Fitting an antibody to a MerR-type helix-turn-helix domain

A tyrosine, the only aromatic residue in the site, sits on a helix of our target, an HTH merR-type domain-containing protein from an Omnitrophica bacterium. The site also takes in a loop, another helix and the C-terminal strand. All structures and outcomes here are a model's predictions, plausible but untested by experiment.

Target sequence: MNSKEEKIYKIKDIAQELGVSIQTVKNYENLGILPKAKRDEKGWRYYTQEDLIKIKALYKEEIKRI

Starting antibody Fv: VH: QVQLVQSGAEVKKPGSSVKVSCKASGGSVNLPAPSWVRQAPGQGLEWMGWIISILGRANYAQKFQGRVIITADESSNTAYMELNSLKSEDTAVYYCAKIYFYTDVDIPSLVTLVFDIWGQGTMVTVSS VL: DIVLTQTPLSLPVSLGDQASISCRSSQSSLGSGLLDNLHWYLQKPGQSPKLLIYKVSSRASGVPDRFSGSGSGTDFTLKISRVEAEDLGVYFCSQVGQGLLVTFGAGTKLELK

This is the structural model for those sequences.
Amino acid sequence: MNSKEEKIYKIKDIAQELGVSIQTVKNYENLGILPKAKRDEKGWRYYTQEDLIKIKALYKEEIKRI
Amino acid sequence: QVQLVQSGAEVKKPGSSVKVSCKASGGSVNLPAPSWVRQAPGQGLEWMGWIISILGRANYAQKFQGRVIITADESSNTAYMELNSLKSEDTAVYYCAKIYFYTDVDIPSLVTLVFDIWGQGTMVTVSS
Amino acid sequence: DIVLTQTPLSLPVSLGDQASISCRSSQSSLGSGLLDNLHWYLQKPGQSPKLLIYKVSSRASGVPDRFSGSGSGTDFTLKISRVEAEDLGVYFCSQVGQGLLVTFGAGTKLELK
């Protein structure tokens, strides 16, 4: 069993990557234009590397910032 | 250029269902944000719903909630709209369209959308 | 839900005329999480709709500068400075409400006298 801990990200990391506030990331999720965050046992948002790649692709390709 | 090609016209009886397809071709091979809009004969445009394909989360107009299912198949680059429990007032041309979302550069929490590329339309006639 | 009221519903013109089409919203477009969200589409006879103006006043790619959009709050206007035959068809305004839910106006038919 190859055990290499997958890197996890928090909503702050997503907000920094997109150059927006944490509340804006939550707003995009609520609007359905970003994926629903995964929740840990305490209910905190977290994201995988795959989630981050998907979010960056959506923000680059489908969401035009004008 | 991206083109949206829809399935052919259908004639249906009241109480049945219809499933219309919309395939994207040209440019980008994905149809990541399909939307469906219909137009009854001699009438205006009526929005039905949209989906972001890789998120799988559809958003429907309240009028169609419970009757419409919008899906997307990324492997075939095709979106689908299924309308159940058909009535004669569902007779219309059904359009698929590709959405783009816009956010403001200074206030990125401000979001809107437009229908950029439209399919040719699919006539669905519901009659006994 | 938003209601968009277009006037007039039919606009007879001669080629070369100036034309003006109004769209009034039942509520302001500047709600939480919304951008200037009033858009215009043209459906030429026998064709699918096409985007004409987005975000009140921005022309879509390939749209001639004789088309202009303006307005704010609840009142919006599309103007054509000199109508050409290719401009004939039905014009729809559209607005995006809370939750990114979409509404269309009933349309204005631009037709020859």

Binder residues are marked HC (heavy chain) or LC (light chain) and numbered sequentially along each chain. Unmarked residues belong to the target. Each variant is built on, and compared with, the working design, the best one so far.

Q: HC Phe101, in CDR-H3, rests against Ile33 and Ile63 and pairs its backbone with Glu62 and Lys64. LC Gly33, in CDR-L1, grazes Asn27. What happens with HC F101R and LC G33T?

A: Predicted affinity is much lower, and the model cannot place the variant reliably. A charge among isoleucines is a plausible cause, though either mutation could contribute.

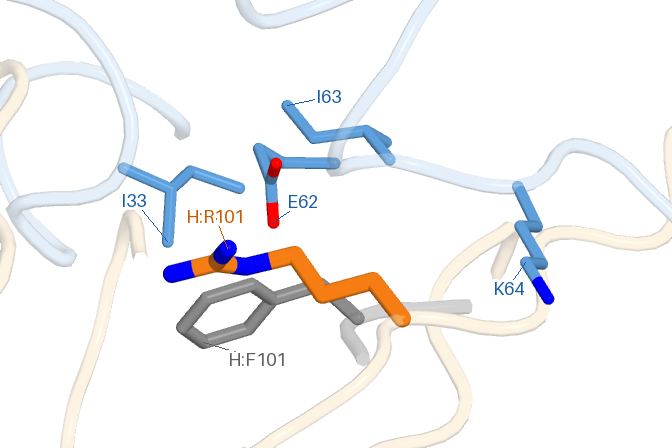
HC F101R, overlaid on the earlier pose near target Ile33, Glu62, Ile63 and Lys64, with the old side chain gray, the new one orange and target residues blue. Throughout, dashed lines are the polar contacts of just the one model drawn; the text counts only contacts that most of the models share.

Q: HC Tyr102, in CDR-H3, lies against Lys64 and Ile66. How does HC Y102R fare alongside LC G33Y, which enlarges the glycine near Asn27?

A: The variant ranks worse, and its pose is uncertain. Arginine may be repelled by Lys64, or the new tyrosine may lack room.

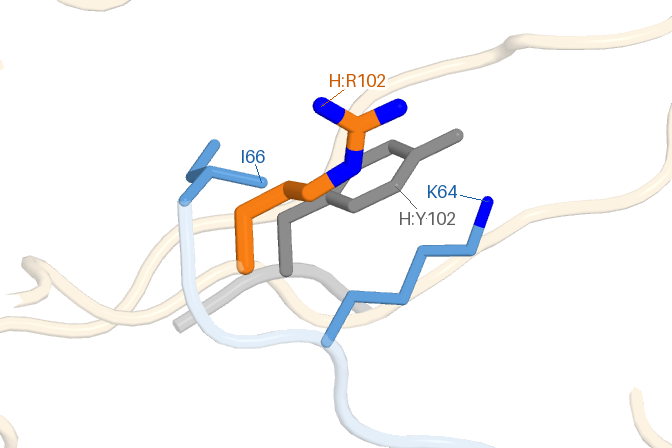
HC Y102R beside target Lys64 and Ile66.

Q: In CDR-H2, HC Ile52 touches Ile33, while HC Ile54 meets Lys54 and Leu58. What follows from HC I52Y with HC I54N?

A: This pair is inferior by the score. No dependable pose emerges, but a bulky ring and a polar amide may suit these nonpolar contacts less well than isoleucines do.

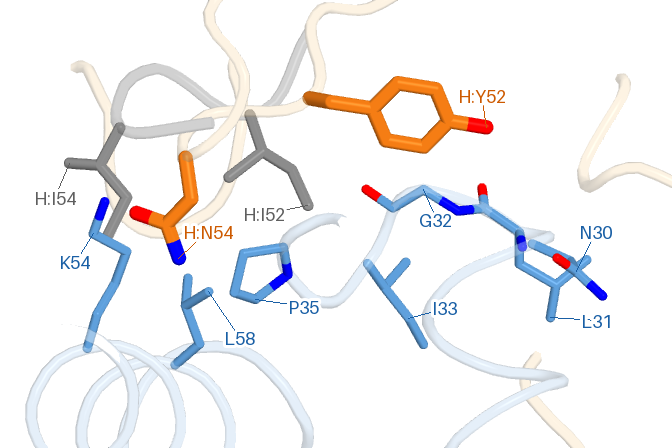
HC I52Y and HC I54N, overlaid on the earlier pose near target Ile33, Lys54 and Leu58.

Q: HC F101Y adds a hydroxyl to the ring against Ile33 and Ile63. HC D104R reverses a CDR-H3 charge that only brushes Ile66. What is their joint effect?

A: Predicted affinity is lower, with the binding geometry unresolved. The hydroxyl may be awkward to bury, or arginine may be unwelcome near the basic C-terminal strand.

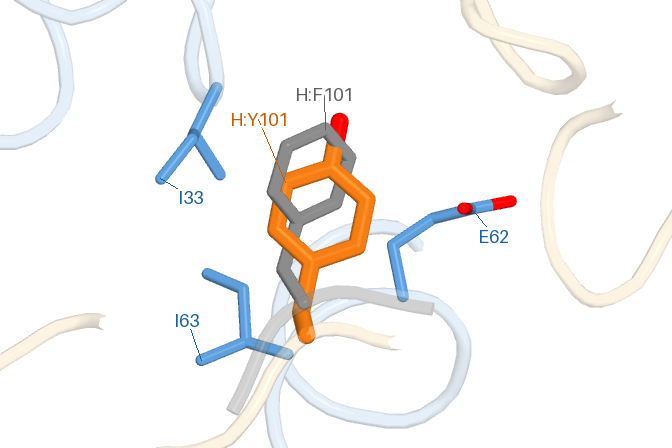
HC F101Y with target Ile33, Glu62 and Ile63.

Q: HC Arg57, in CDR-H2, hydrogen-bonds to the Glu29 backbone but sits near the like charge of Lys36. What does HC R57T do?

A: The ranking is about the same, so the working design stays. Threonine only skims Gly32. Losing a hydrogen bond and relieving a repulsion may roughly cancel.

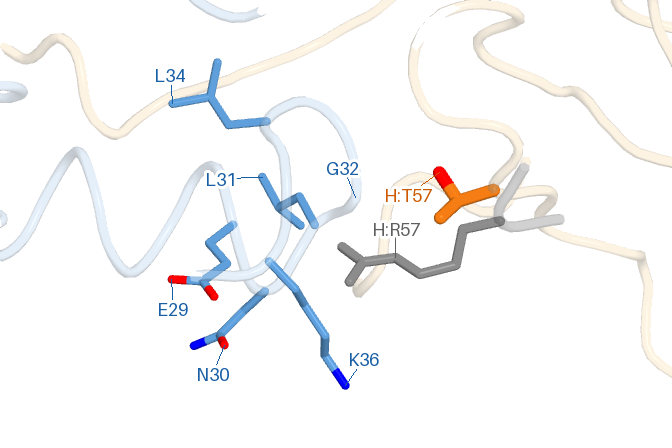
HC R57T near target Glu29, Gly32 and Lys36.

Q: HC Ile52 and HC Phe101 both contact Ile33. How does the design respond to HC I52L with HC F101D?

A: It ranks far worse and has no trustworthy pose. Leucine is a conservative replacement, so suspicion falls on aspartate, which would bring a charge to nonpolar surface near the acidic Glu62. The pair cannot prove this.

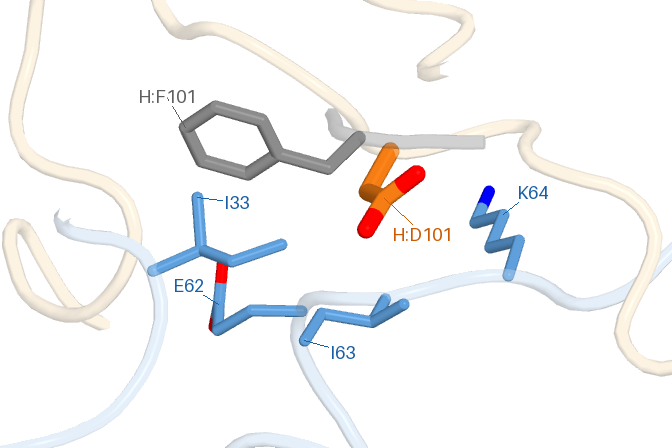
HC F101D, overlaid on the earlier pose near target Ile33, Glu62, Ile63 and Lys64.

Q: HC Pro108, in CDR-H3, nestles against Val20 and Arg65, and its backbone hydrogen-bonds to Tyr28. What if HC P108K joins HC F101E, which replaces the ring beside Ile33 and Ile63?

A: The result is far inferior by the score, and its placement is unclear. Both mutations put charge where there was nonpolar packing, and lysine may also repel Arg65.

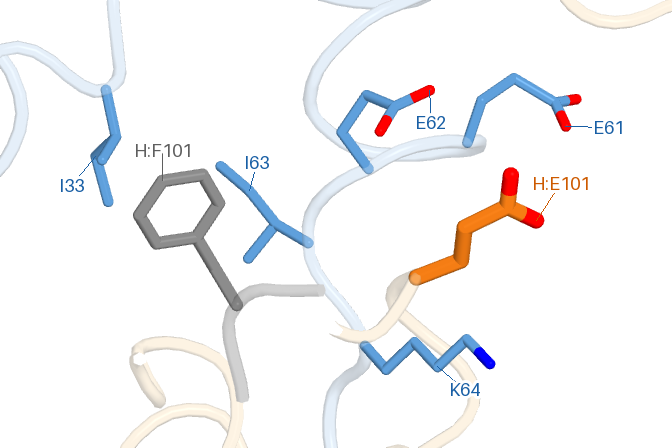
HC F101E, overlaid on the earlier pose near target Ile33, Glu62 and Ile63.

Q: HC Val105, in CDR-H3, leans on Ile66. What comes of HC V105P?

A: Predicted affinity is essentially unchanged, and the mutation is not kept. Proline still meets Ile66, while HC Pro108 loses its packing with Val20 and Arg65. The contacts do not explain why that costs so little.

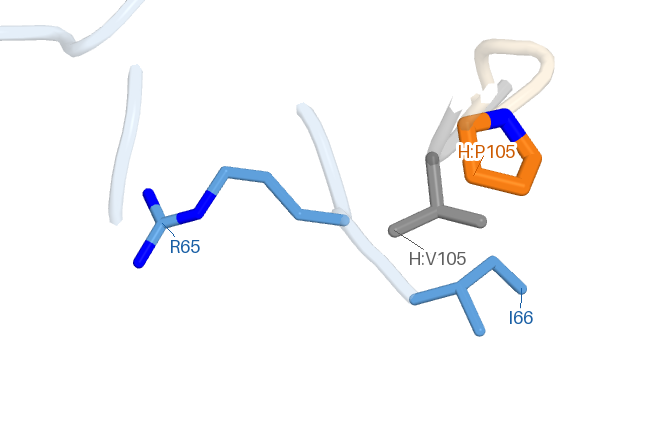
HC V105P beside target Arg65 and Ile66.

Q: HC Pro32, in CDR-H1, sits against Glu62. How does HC P32N compare?

A: It ranks far better and becomes the working design. Asparagine hydrogen-bonds to Glu62. Its amide can donate to a carboxylate, which proline cannot, and this likely underlies the gain, perhaps helped by a freer backbone.

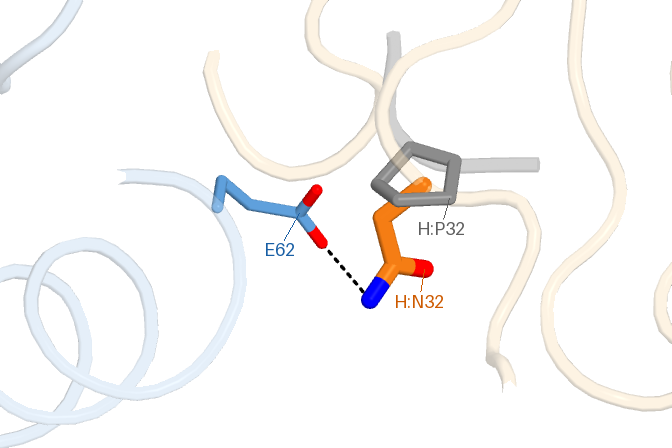
HC P32N facing target Glu62.

Q: HC Arg57 now hydrogen-bonds to the Leu34 backbone, and HC Phe115, in CDR-H3, has no lasting target contact. What happens with HC R57T plus HC F115A?

A: Predicted affinity is higher, and both mutations are carried forward. Threonine fits against Gly32 and hydrogen-bonds to its backbone, which a short side chain can approach closely. The alanine stays off the target, and HC Phe101 loses a packing contact with Glu62. Since HC R57T alone was neutral earlier, the gain may depend on HC F115A or on the HC P32N background.

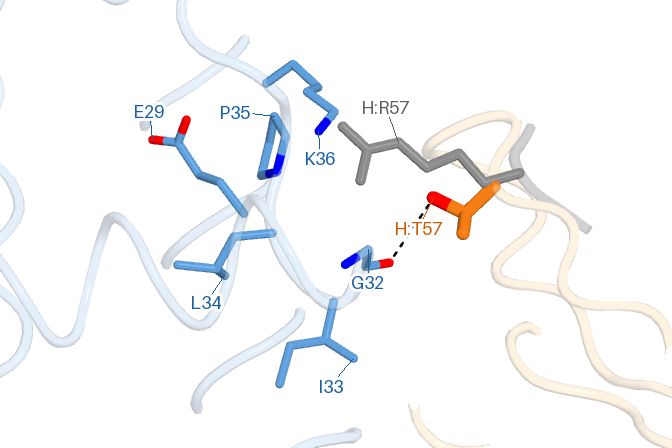
HC R57T near target Gly32, Ile33 and Leu34.

Q: In CDR-H3, HC Thr103 touches Tyr28 and pairs its backbone with Lys64 and Ile66. HC Ser109 touches Thr24, and its backbone hydrogen-bonds to Asn27. What do HC T103V and HC S109G bring?

A: Together they rank worse. Valine keeps the old contacts and adds Ile63 and Arg65, while glycine keeps the Asn27 bond but loses Thr24. HC Val105 also loses its packing on Ile66 and its backbone bonds to Arg65 and Ile66. A shifted or looser loop may outweigh the added packing.

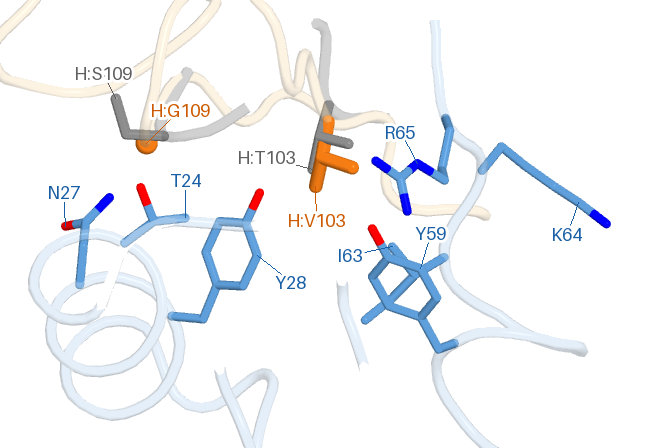
HC T103V and HC S109G among target Thr24, Asn27, Tyr28, Ile63 and Arg65.

Q: HC Thr57 holds Gly32, and HC Pro108 contacts Val20, Tyr28 and Arg65. Where do HC T57N and HC P108F leave the design?

A: They leave it far inferior by the score. Asparagine finds no steady partner, phenylalanine merely grazes Asn27, and HC Val105 loses its backbone bonds to Arg65 and Ile66. Proline may be shaping CDR-H3, although the lost Gly32 contact could matter too.

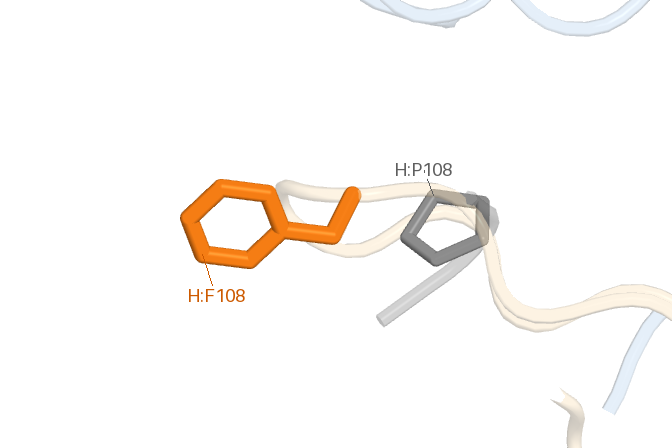
HC P108F, with the old binder overlaid on the new pose and no target residue near enough to draw.

Q: Neither HC Asp116, in CDR-H3, nor LC Gln98, in CDR-L3, steadily contacts the target. What is the effect of HC D116E with LC Q98S?

A: This variant is superior by the score and becomes the working design. Glutamate forms a salt bridge with Lys64, and HC Phe101 regains its packing with Glu62. The longer acid's reach is the likeliest reason, but an indirect effect of the serine, which stays off the target, is not excluded.

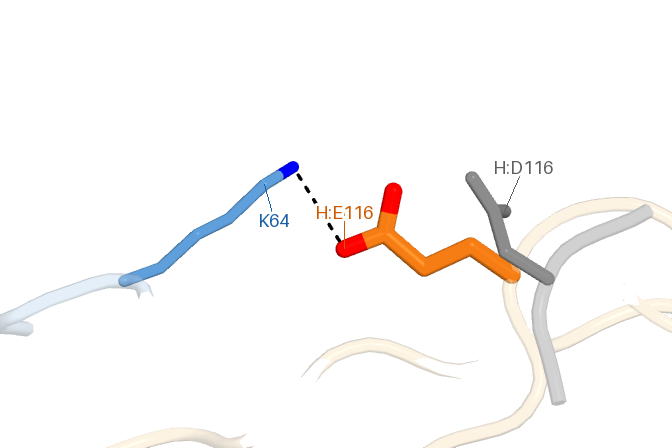
HC D116E with target Lys64.

Q: HC Phe101 now lies against Ile33 and Glu62, its backbone still paired with Glu62 and Lys64. What does HC F101H do alone?

A: Predicted affinity is much lower, and the model settles on no clear pose. Here the loss belongs to this position. Every replacement tried is more polar than phenylalanine, which suggests that the surface by Ile33 needs a nonpolar partner.

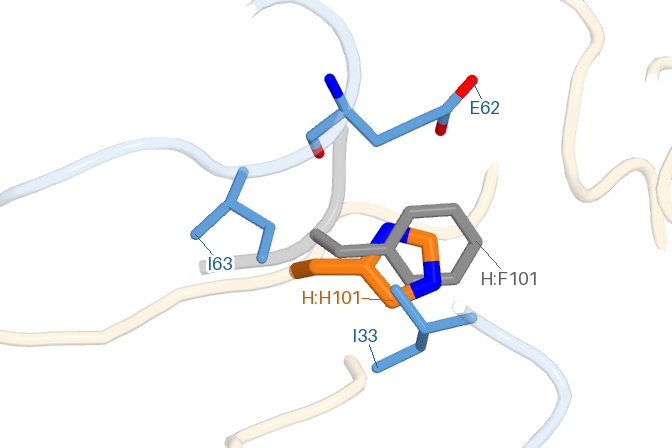
HC F101H near target Ile33, Glu62 and Ile63.

Q: In CDR-H1, HC Asn30 hydrogen-bonds to Glu61, and HC Ala33 lightly touches Glu62. How do HC N30R and HC A33K fare?

A: The variant ranks far worse. Lysine meets Glu62 and forms a salt bridge, and HC Thr103 gains contact with Ile63. However, arginine holds no target residue, and HC Tyr100 and HC Phe101 lose their packing with Glu62. The new bridge probably fails to repay the contacts given up.

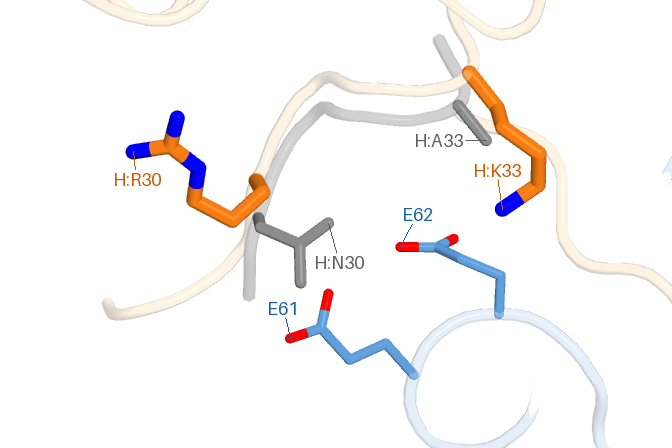
HC N30R and HC A33K near target Glu61 and Glu62.

The best design overall carries HC P32N, HC R57T, HC F115A, HC D116E and LC Q98S. It ranks far better than the start, and its interface is modelled with confidence.

Final sequence: VH: QVQLVQSGAEVKKPGSSVKVSCKASGGSVNLNAPSWVRQAPGQGLEWMGWIISILGTANYAQKFQGRVIITADESSNTAYMELNSLKSEDTAVYYCAKIYFYTDVDIPSLVTLVAEIWGQGTMVTVSS VL: DIVLTQTPLSLPVSLGDQASISCRSSQSSLGSGLLDNLHWYLQKPGQSPKLLIYKVSSRASGVPDRFSGSGSGTDFTLKISRVEAEDLGVYFCSQVGSGLLVTFGAGTKLELK

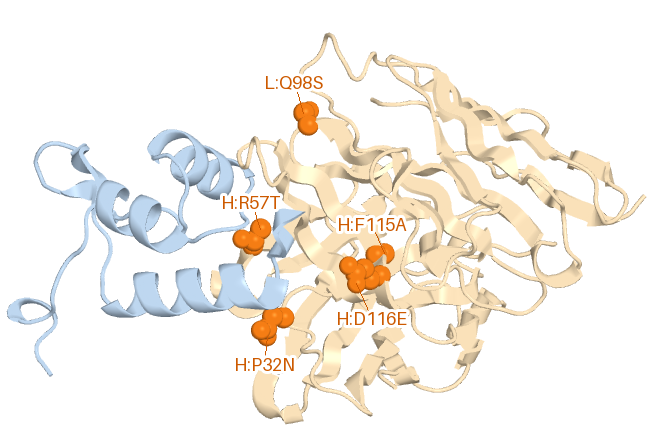
The final complex, with the target pale blue, the binder pale orange and side chains that differ from the start as orange spheres.

The predictions favor a CDR-H3 that pairs backbones with the target's C-terminal stretch through HC Phe101, HC Thr103 and HC Val105. HC Tyr102 covers Lys64 and Ile66, while compact HC Pro108 and HC Ser109 meet Tyr28 and its neighbors. Nonpolar side chains suit Ile33 and Leu58: phenylalanine at HC 101, and aliphatic residues at HC 52, 54 and 55.

At the polar edges, the model prefers asparagines at HC 30 and 32 for Glu61 and Glu62, a threonine at HC 57 for the Gly32 backbone, and an acid at HC 116 long enough to reach Lys64. It disfavors polar or charged residues at HC 101. The paired mutations also suggest avoiding large side chains at HC 108, added positive charge near Lys64 and Arg65, and new contacts that displace established ones.